Student: The target is a threonine transporter from Alphaproteobacteria.

Target sequence: MTPASASPRREGRIFNSPLEHGLRMLFILNANEGRSADLQRLVSFDYLLVHSGDADGPESLHPAVPFRGGELLVKREALSMGLDRMFSRELIDKRFDHSGITYASNALTAAFLALLASDYARQLAIRARWTIATFGELDDRALDDFMSERIGKWGAEFNRVGSLEKLVL

Starting minibinder: DDEEKKEFFKNFKKLLAYLEKHGSDMYEALKDLFEKYKDIYKKNSGELSIEDLEKGLIKVLLE

All structures and binding outcomes here are computed predictions rather than measurements.

What happens with E51A, E54L and L57K together?

Tutor: Binder Glu51 touches target Ser118, Glu54 contacts Leu116 and hydrogen-bonds to Ala117 and Ser118, and Leu57 rests on Phe112 and Leu115. With all three replaced, predicted affinity is far lower. No reliable bound arrangement emerges. Lost hydrogen bonds and a charge against a greasy surface could both contribute. The starting design remains the parent sequence.

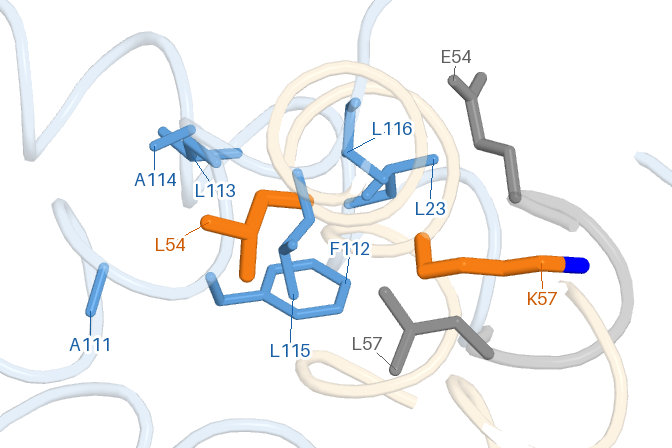
E54L and L57K are overlaid on the earlier pose near target Phe112, Leu115 and Leu116, with old side chains gray, new ones orange and target residues blue. Throughout, dashed lines are the polar contacts of just the one model drawn; a bond that most other predictions lack is treated as absent in the text.

Student: What about E63V, at the binder's tip, where glutamate touches target Leu19?

Tutor: It is predicted to bind better and becomes the parent sequence. Val63 only grazes target Leu19, Arg85 and Arg89, but binder Ile58 and Leu62 now reach target Leu23, and Leu62 also meets Arg89. The benefit may come from these neighbours settling more snugly.

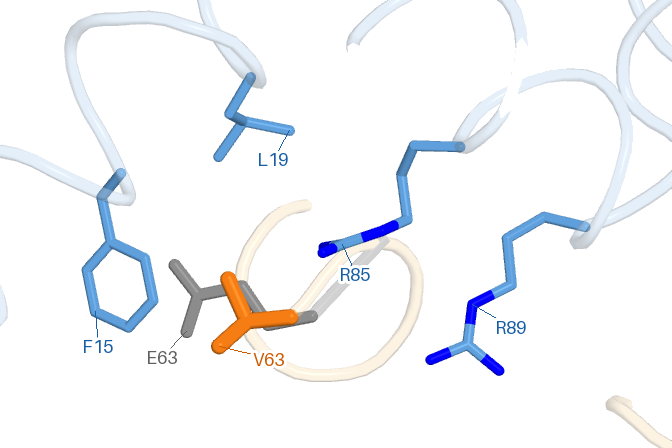
E63V is shown with target Phe15, Leu19, Arg85 and Arg89.

Student: How does a variant with S24G, M26A and L57E fare?

Tutor: Binder Ser24 brushes target Glu90, Met26 leans on Arg89, and Leu57 covers Phe112 and Leu115. This variant badly underperforms in silico, leaving no trustworthy pose. Position 57 again puts a charge against hydrophobic residues, which makes it a suspect, though the other mutations may share the blame.

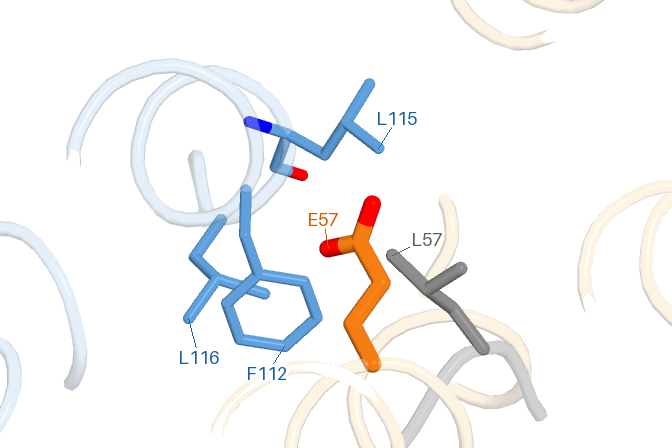
L57E is overlaid on the earlier pose beside target Phe112, Leu115 and Leu116.

Student: In the binder's first helix, Phe12 contacts target Leu115. What does F12I do?

Tutor: Predicted affinity is lower. Ile12 still reaches Leu115, but binder Ile58 and Leu62 lose target Leu23, and Leu61 loses Leu91. Perhaps the larger ring helps hold the binder's helices in position, so its removal is felt at a distance.

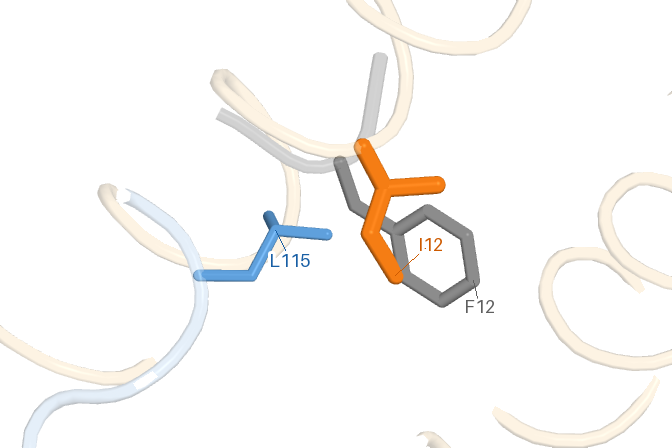
F12I is shown next to target Leu115.

Student: And E51D, which keeps the charge?

Tutor: Binder Glu51 lies against target Ser118, and shortening it is predicted to be deleterious. Asp51 hardly reaches that serine. Binder Asn11 also loses its hydrogen bond to target Ala114, and Leu62 loses Leu23 and Met86, although Leu61 gains Arg89. Side-chain length seems to matter here.

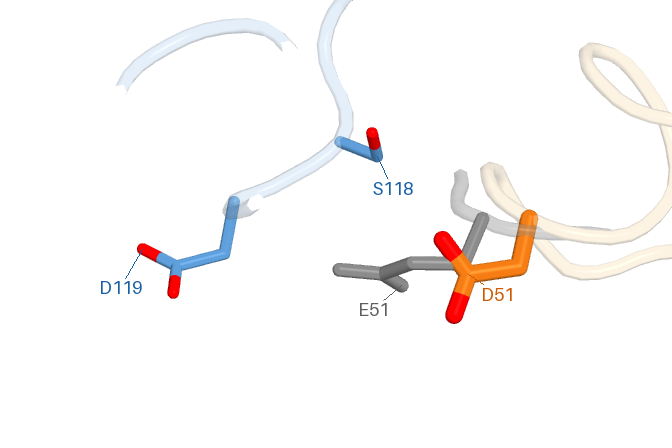
E51D is shown with target Ser118 and Asp119.

Student: What comes of combining L19M, I50G and I58F?

Tutor: The binder's Leu19 touches target Leu108, Ile50 skims Ala117, and Ile58 sits against Leu23 and Leu116. The combination is predicted to bind much worse. Met19 and Gly50 make only faint contacts, and Phe58 keeps Leu23 but loses Leu116. Binder Asn11 and Leu62 lose packing too. Glycine may weaken the third helix, or phenylalanine may be too bulky, but the effects can't be separated.

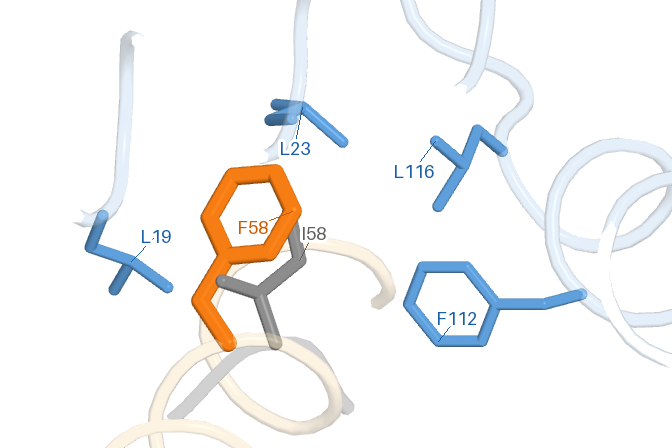
I58F is shown among target Leu19, Leu23, Phe112 and Leu116.

Student: Suppose the mutations are F12N, K59E and L61F?

Tutor: Binder Phe12 rests on target Leu115, Lys59 grazes Glu11, and Leu61 contacts Leu91 and Phe112 while its backbone hydrogen-bonds to Arg89. The variant underperforms the parent sequence in silico. Phe61 preserves the leucine's contacts, but Asn12 scarcely meets Leu115, Glu59 has no stable partner, and binder Leu62 loses its backbone hydrogen bond to target Arg85. Reduced hydrophobic cover at position 12 is one plausible cause.

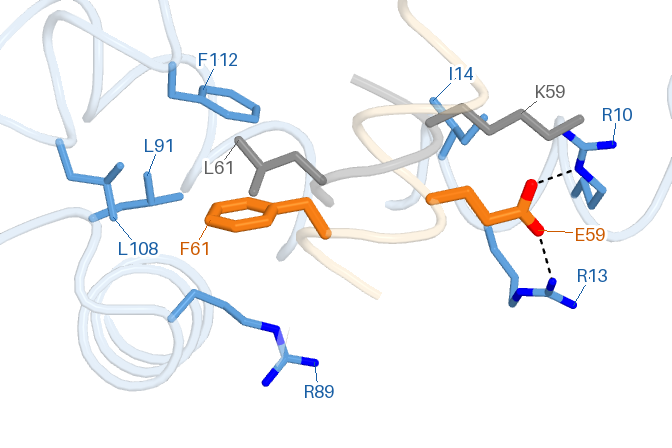
L61F and K59E are shown with target residues including Arg10, Arg13, Arg89, Leu91 and Phe112.

Student: How about swapping an acid for its amide with E54Q?

Tutor: Binder Glu54 touches target Leu116 and Ser118, hydrogen-bonding to the Ala117 and Ser118 backbone and to the serine side chain. With glutamine, predicted affinity is lower. Gln54 keeps the packing and the side-chain bond, but its backbone partner becomes target Leu115. A carboxylate accepts hydrogen bonds through both oxygens, which probably suits this loop's backbone NH groups better.

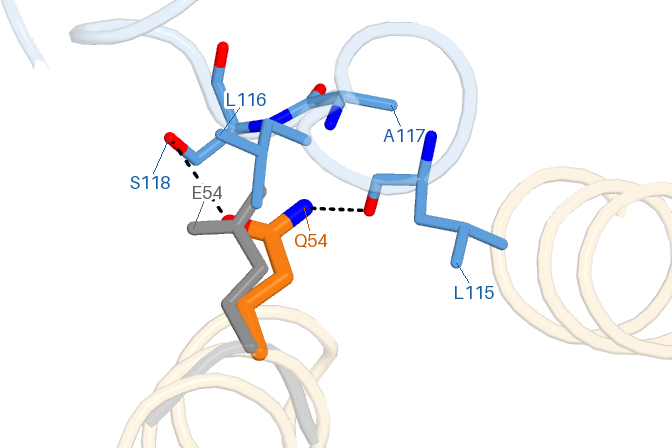
E54Q is shown near target Leu115 through Ser118, with the old binder overlaid on the new pose.

Student: Binder Leu61 sits on target Leu91 and Phe112, with its backbone bonded to Arg89. What is the effect of L61Y?

Tutor: It is predicted to be strongly beneficial, and it joins E63V in the parent sequence. Tyr61 retains those contacts and also lies against Arg89. An aromatic ring with a polar tip likely suits a site where hydrophobic residues border an arginine. Phenylalanine appears here only alongside other mutations, so the hydroxyl's own contribution is unclear.

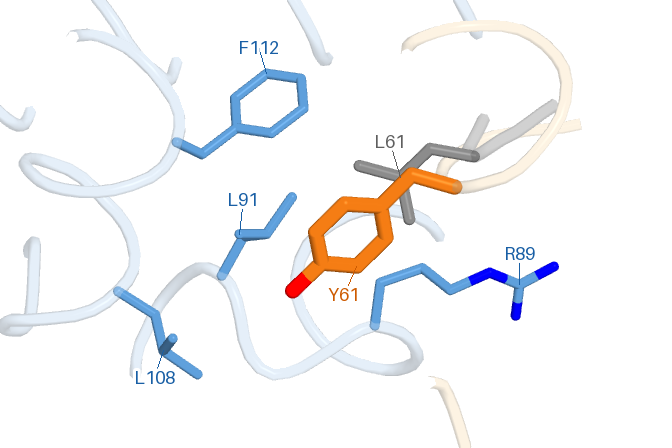
L61Y is shown with target Arg89, Leu91, Leu108 and Phe112.

Student: What does L57R do by itself?

Tutor: It replaces the leucine covering target Phe112 and Leu115, and predicted affinity is far lower. The binder has no dependable placement. This isolates position 57 and suggests that the patch needs a nonpolar partner, consistent with the variants carrying lysine or glutamate there.

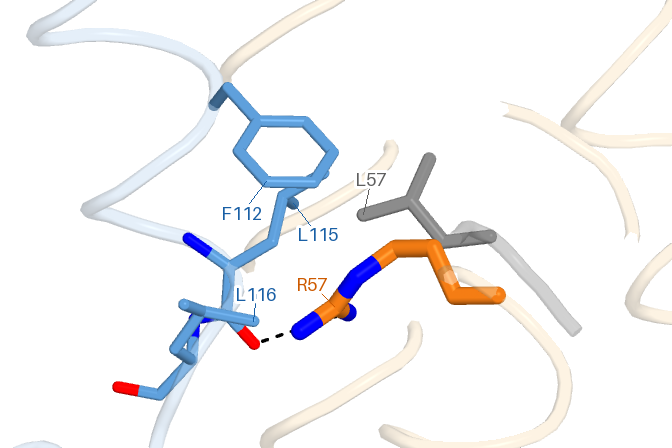
L57R is shown beside target Phe112, Leu115 and Leu116.

Student: And F8Y, F12N and Y61I together?

Tutor: Binder Phe8 and Phe12 both contact target Leu115, while Tyr61 engages Arg89, Leu91 and Phe112. This variant is predicted to bind far worse, and no convincing complex forms. It may suffer from added polarity around Leu115 as well as the missing ring at position 61.

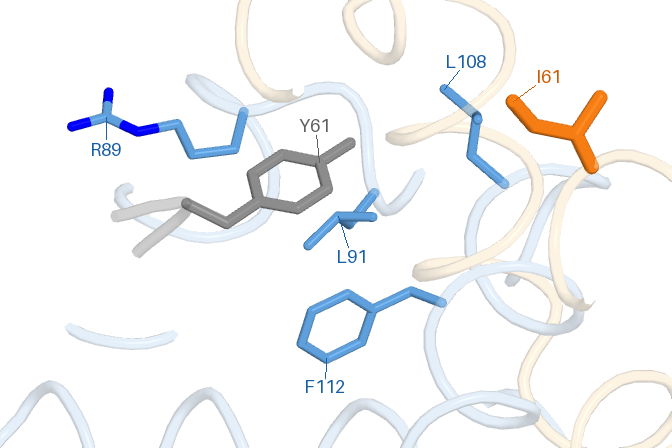
Y61I is overlaid on the earlier pose near target Arg89, Leu91 and Phe112.

Student: Where do L19V, E54A and Y61S lead?

Tutor: Binder Leu19 meets target Leu108, Glu54 bonds to Ala117 and Ser118, and Tyr61 spans Arg89, Leu91 and Phe112. Shrinking all three is predicted to be severely deleterious. The pose is too uncertain to read, but the smaller side chains presumably give up both packing and hydrogen bonds.

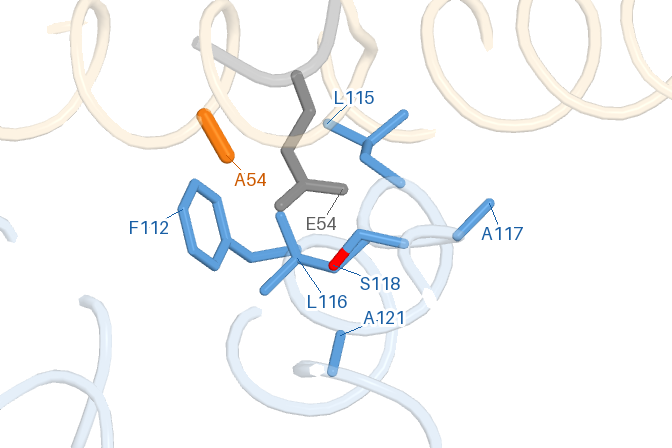
E54A is shown with target residues including Leu116, Ala117 and Ser118.

Student: What about N11D, Y18N and L19I, all in the first helix?

Tutor: Binder Asn11 touches target Ala114 and Leu115 and hydrogen-bonds to the Ala114 backbone. Tyr18 contacts target Ala107 and Leu108, and binder Leu19 shares Leu108. Predicted affinity is much lower for this variant. Asp11 and Asn18 make no lasting contact, while Ile19 now meets target Ala111 and Leu115. That suggests the helix shifts, though no single mutation can be blamed.

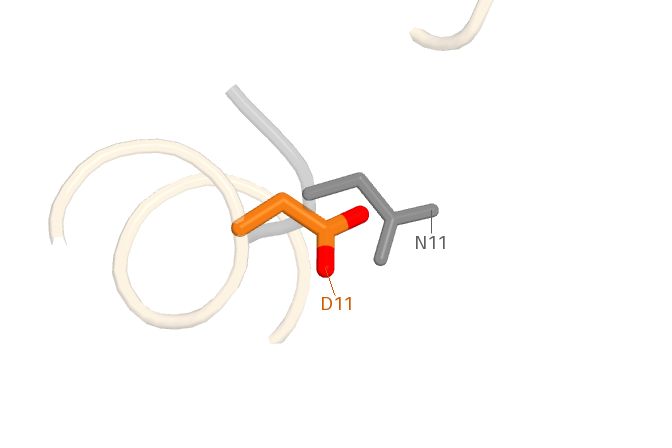
N11D is shown with the old binder overlaid on the new pose and no target residue near enough to draw.

Student: Does Y18F alone change anything?

Tutor: It removes the hydroxyl from the ring lying on target Ala107 and Leu108, and it is predicted to be about neutral, so the parent sequence stays. Phe18 keeps Leu108 and trades Ala107 for Ala111. The hydroxyl appears dispensable on this nonpolar surface.

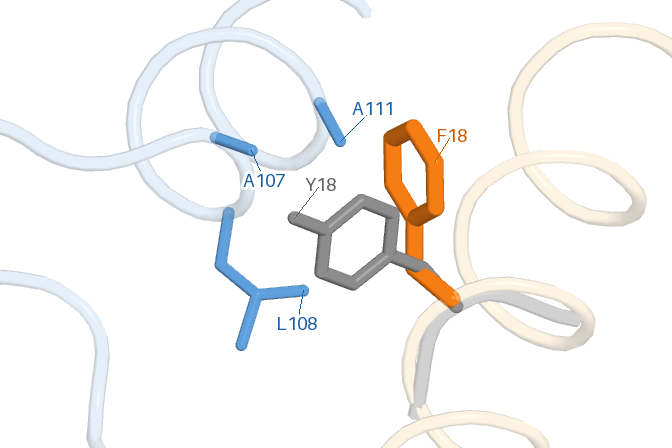
Y18F is shown with target Ala107, Leu108 and Ala111.

Student: Binder Leu62 contacts target Leu19, Leu23, Met86, Arg89 and Phe112. How does L62D fare?

Tutor: It underperforms in silico by a wide margin. Asp62 forms a salt bridge with target Arg85, and binder Val63 gains a backbone hydrogen bond to Arg89, but of the leucine's partners only target Leu19 remains. The new polar contacts apparently cannot make up for leaving a hydrophobic pocket unfilled.

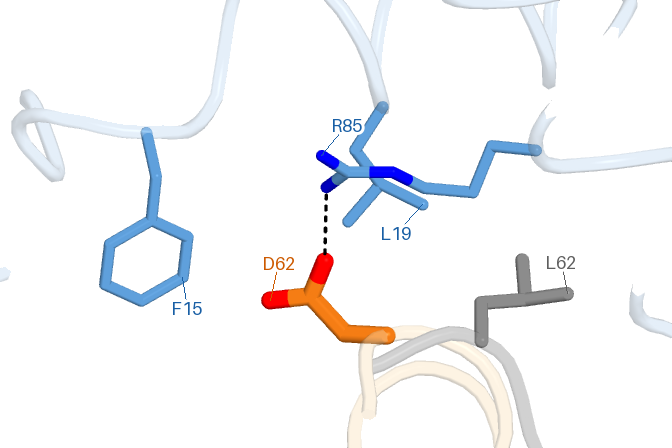
L62D is shown near target Phe15, Leu19 and Arg85, with the old binder overlaid on the new pose.

Student: What happens with Y18L, L19M and S24V?

Tutor: Binder Tyr18 touches target Ala107 and Leu108, binder Leu19 also meets Leu108, and Ser24 hydrogen-bonds to target Glu90 in the current parent sequence. The variant is predicted to bind better, and all three mutations carry forward. Leu18 holds Leu108, Met19 only brushes it, and Val24 rests against Glu90. Binder Leu15 gains target Phe112, and the backbone of binder Asp25 hydrogen-bonds to Glu90, although this brings two negative charges close. A reseating of the helix and loop may explain the gain, but no mutation earns the credit alone.

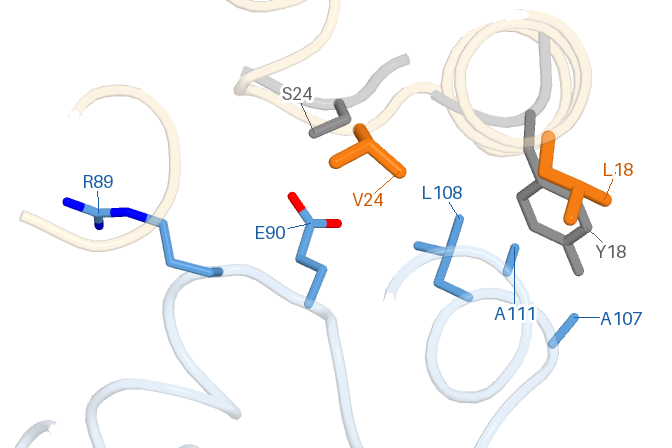
Y18L and S24V are shown with target Arg89, Glu90, Ala107, Leu108 and Ala111.

Student: Which design is best overall?

Tutor: The one carrying Y18L, L19M, S24V, L61Y and E63V, whose predicted affinity is far higher than the starting design's and whose interface is confidently modelled.

Final sequence: DDEEKKEFFKNFKKLLALMEKHGVDMYEALKDLFEKYKDIYKKNSGELSIEDLEKGLIKVYLV

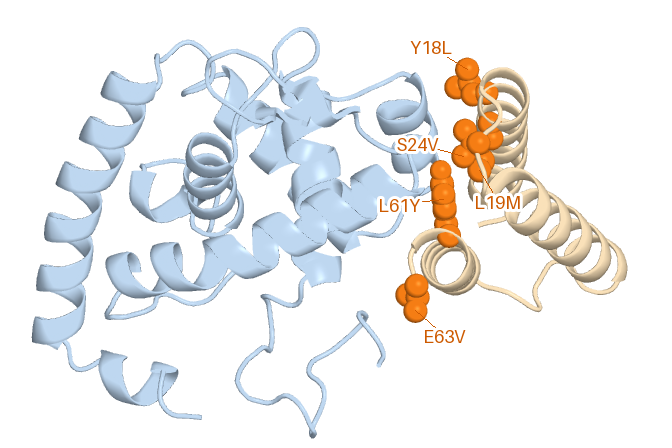
The whole final complex is shown with the target pale blue, the binder pale orange and side chains that differ from the start as orange spheres.

Student: So what does this target want from a binder?

Tutor: The predictions favor a hydrophobic centre with well-placed hydrogen bonds at its edges. On the binder's third helix, that means Leu57 over target Phe112 and Leu115, Ile58 against Leu116, and Leu62 in the pocket around target Leu19, Leu23 and Met86. Tyrosine is favored at 61, spanning target Arg89, Leu91 and Phe112. At the target's Ala117 and Ser118 loop, glutamate is preferred over glutamine at binder position 54 and over aspartate at 51.

On the first helix, the predictions favor Phe8, Phe12 and Leu15 around target Leu115, Asn11 bonded to the Ala114 backbone, and a ring or leucine at 18 against Leu108, though of these only positions 12 and 18 are varied alone. Valine is favored over glutamate at the binder's tip.

They argue against charge at binder positions 57 and 62, even when a salt bridge is on offer, against shrinking Phe12, and against giving up the hydrogen bonds between Glu54 and the target's backbone.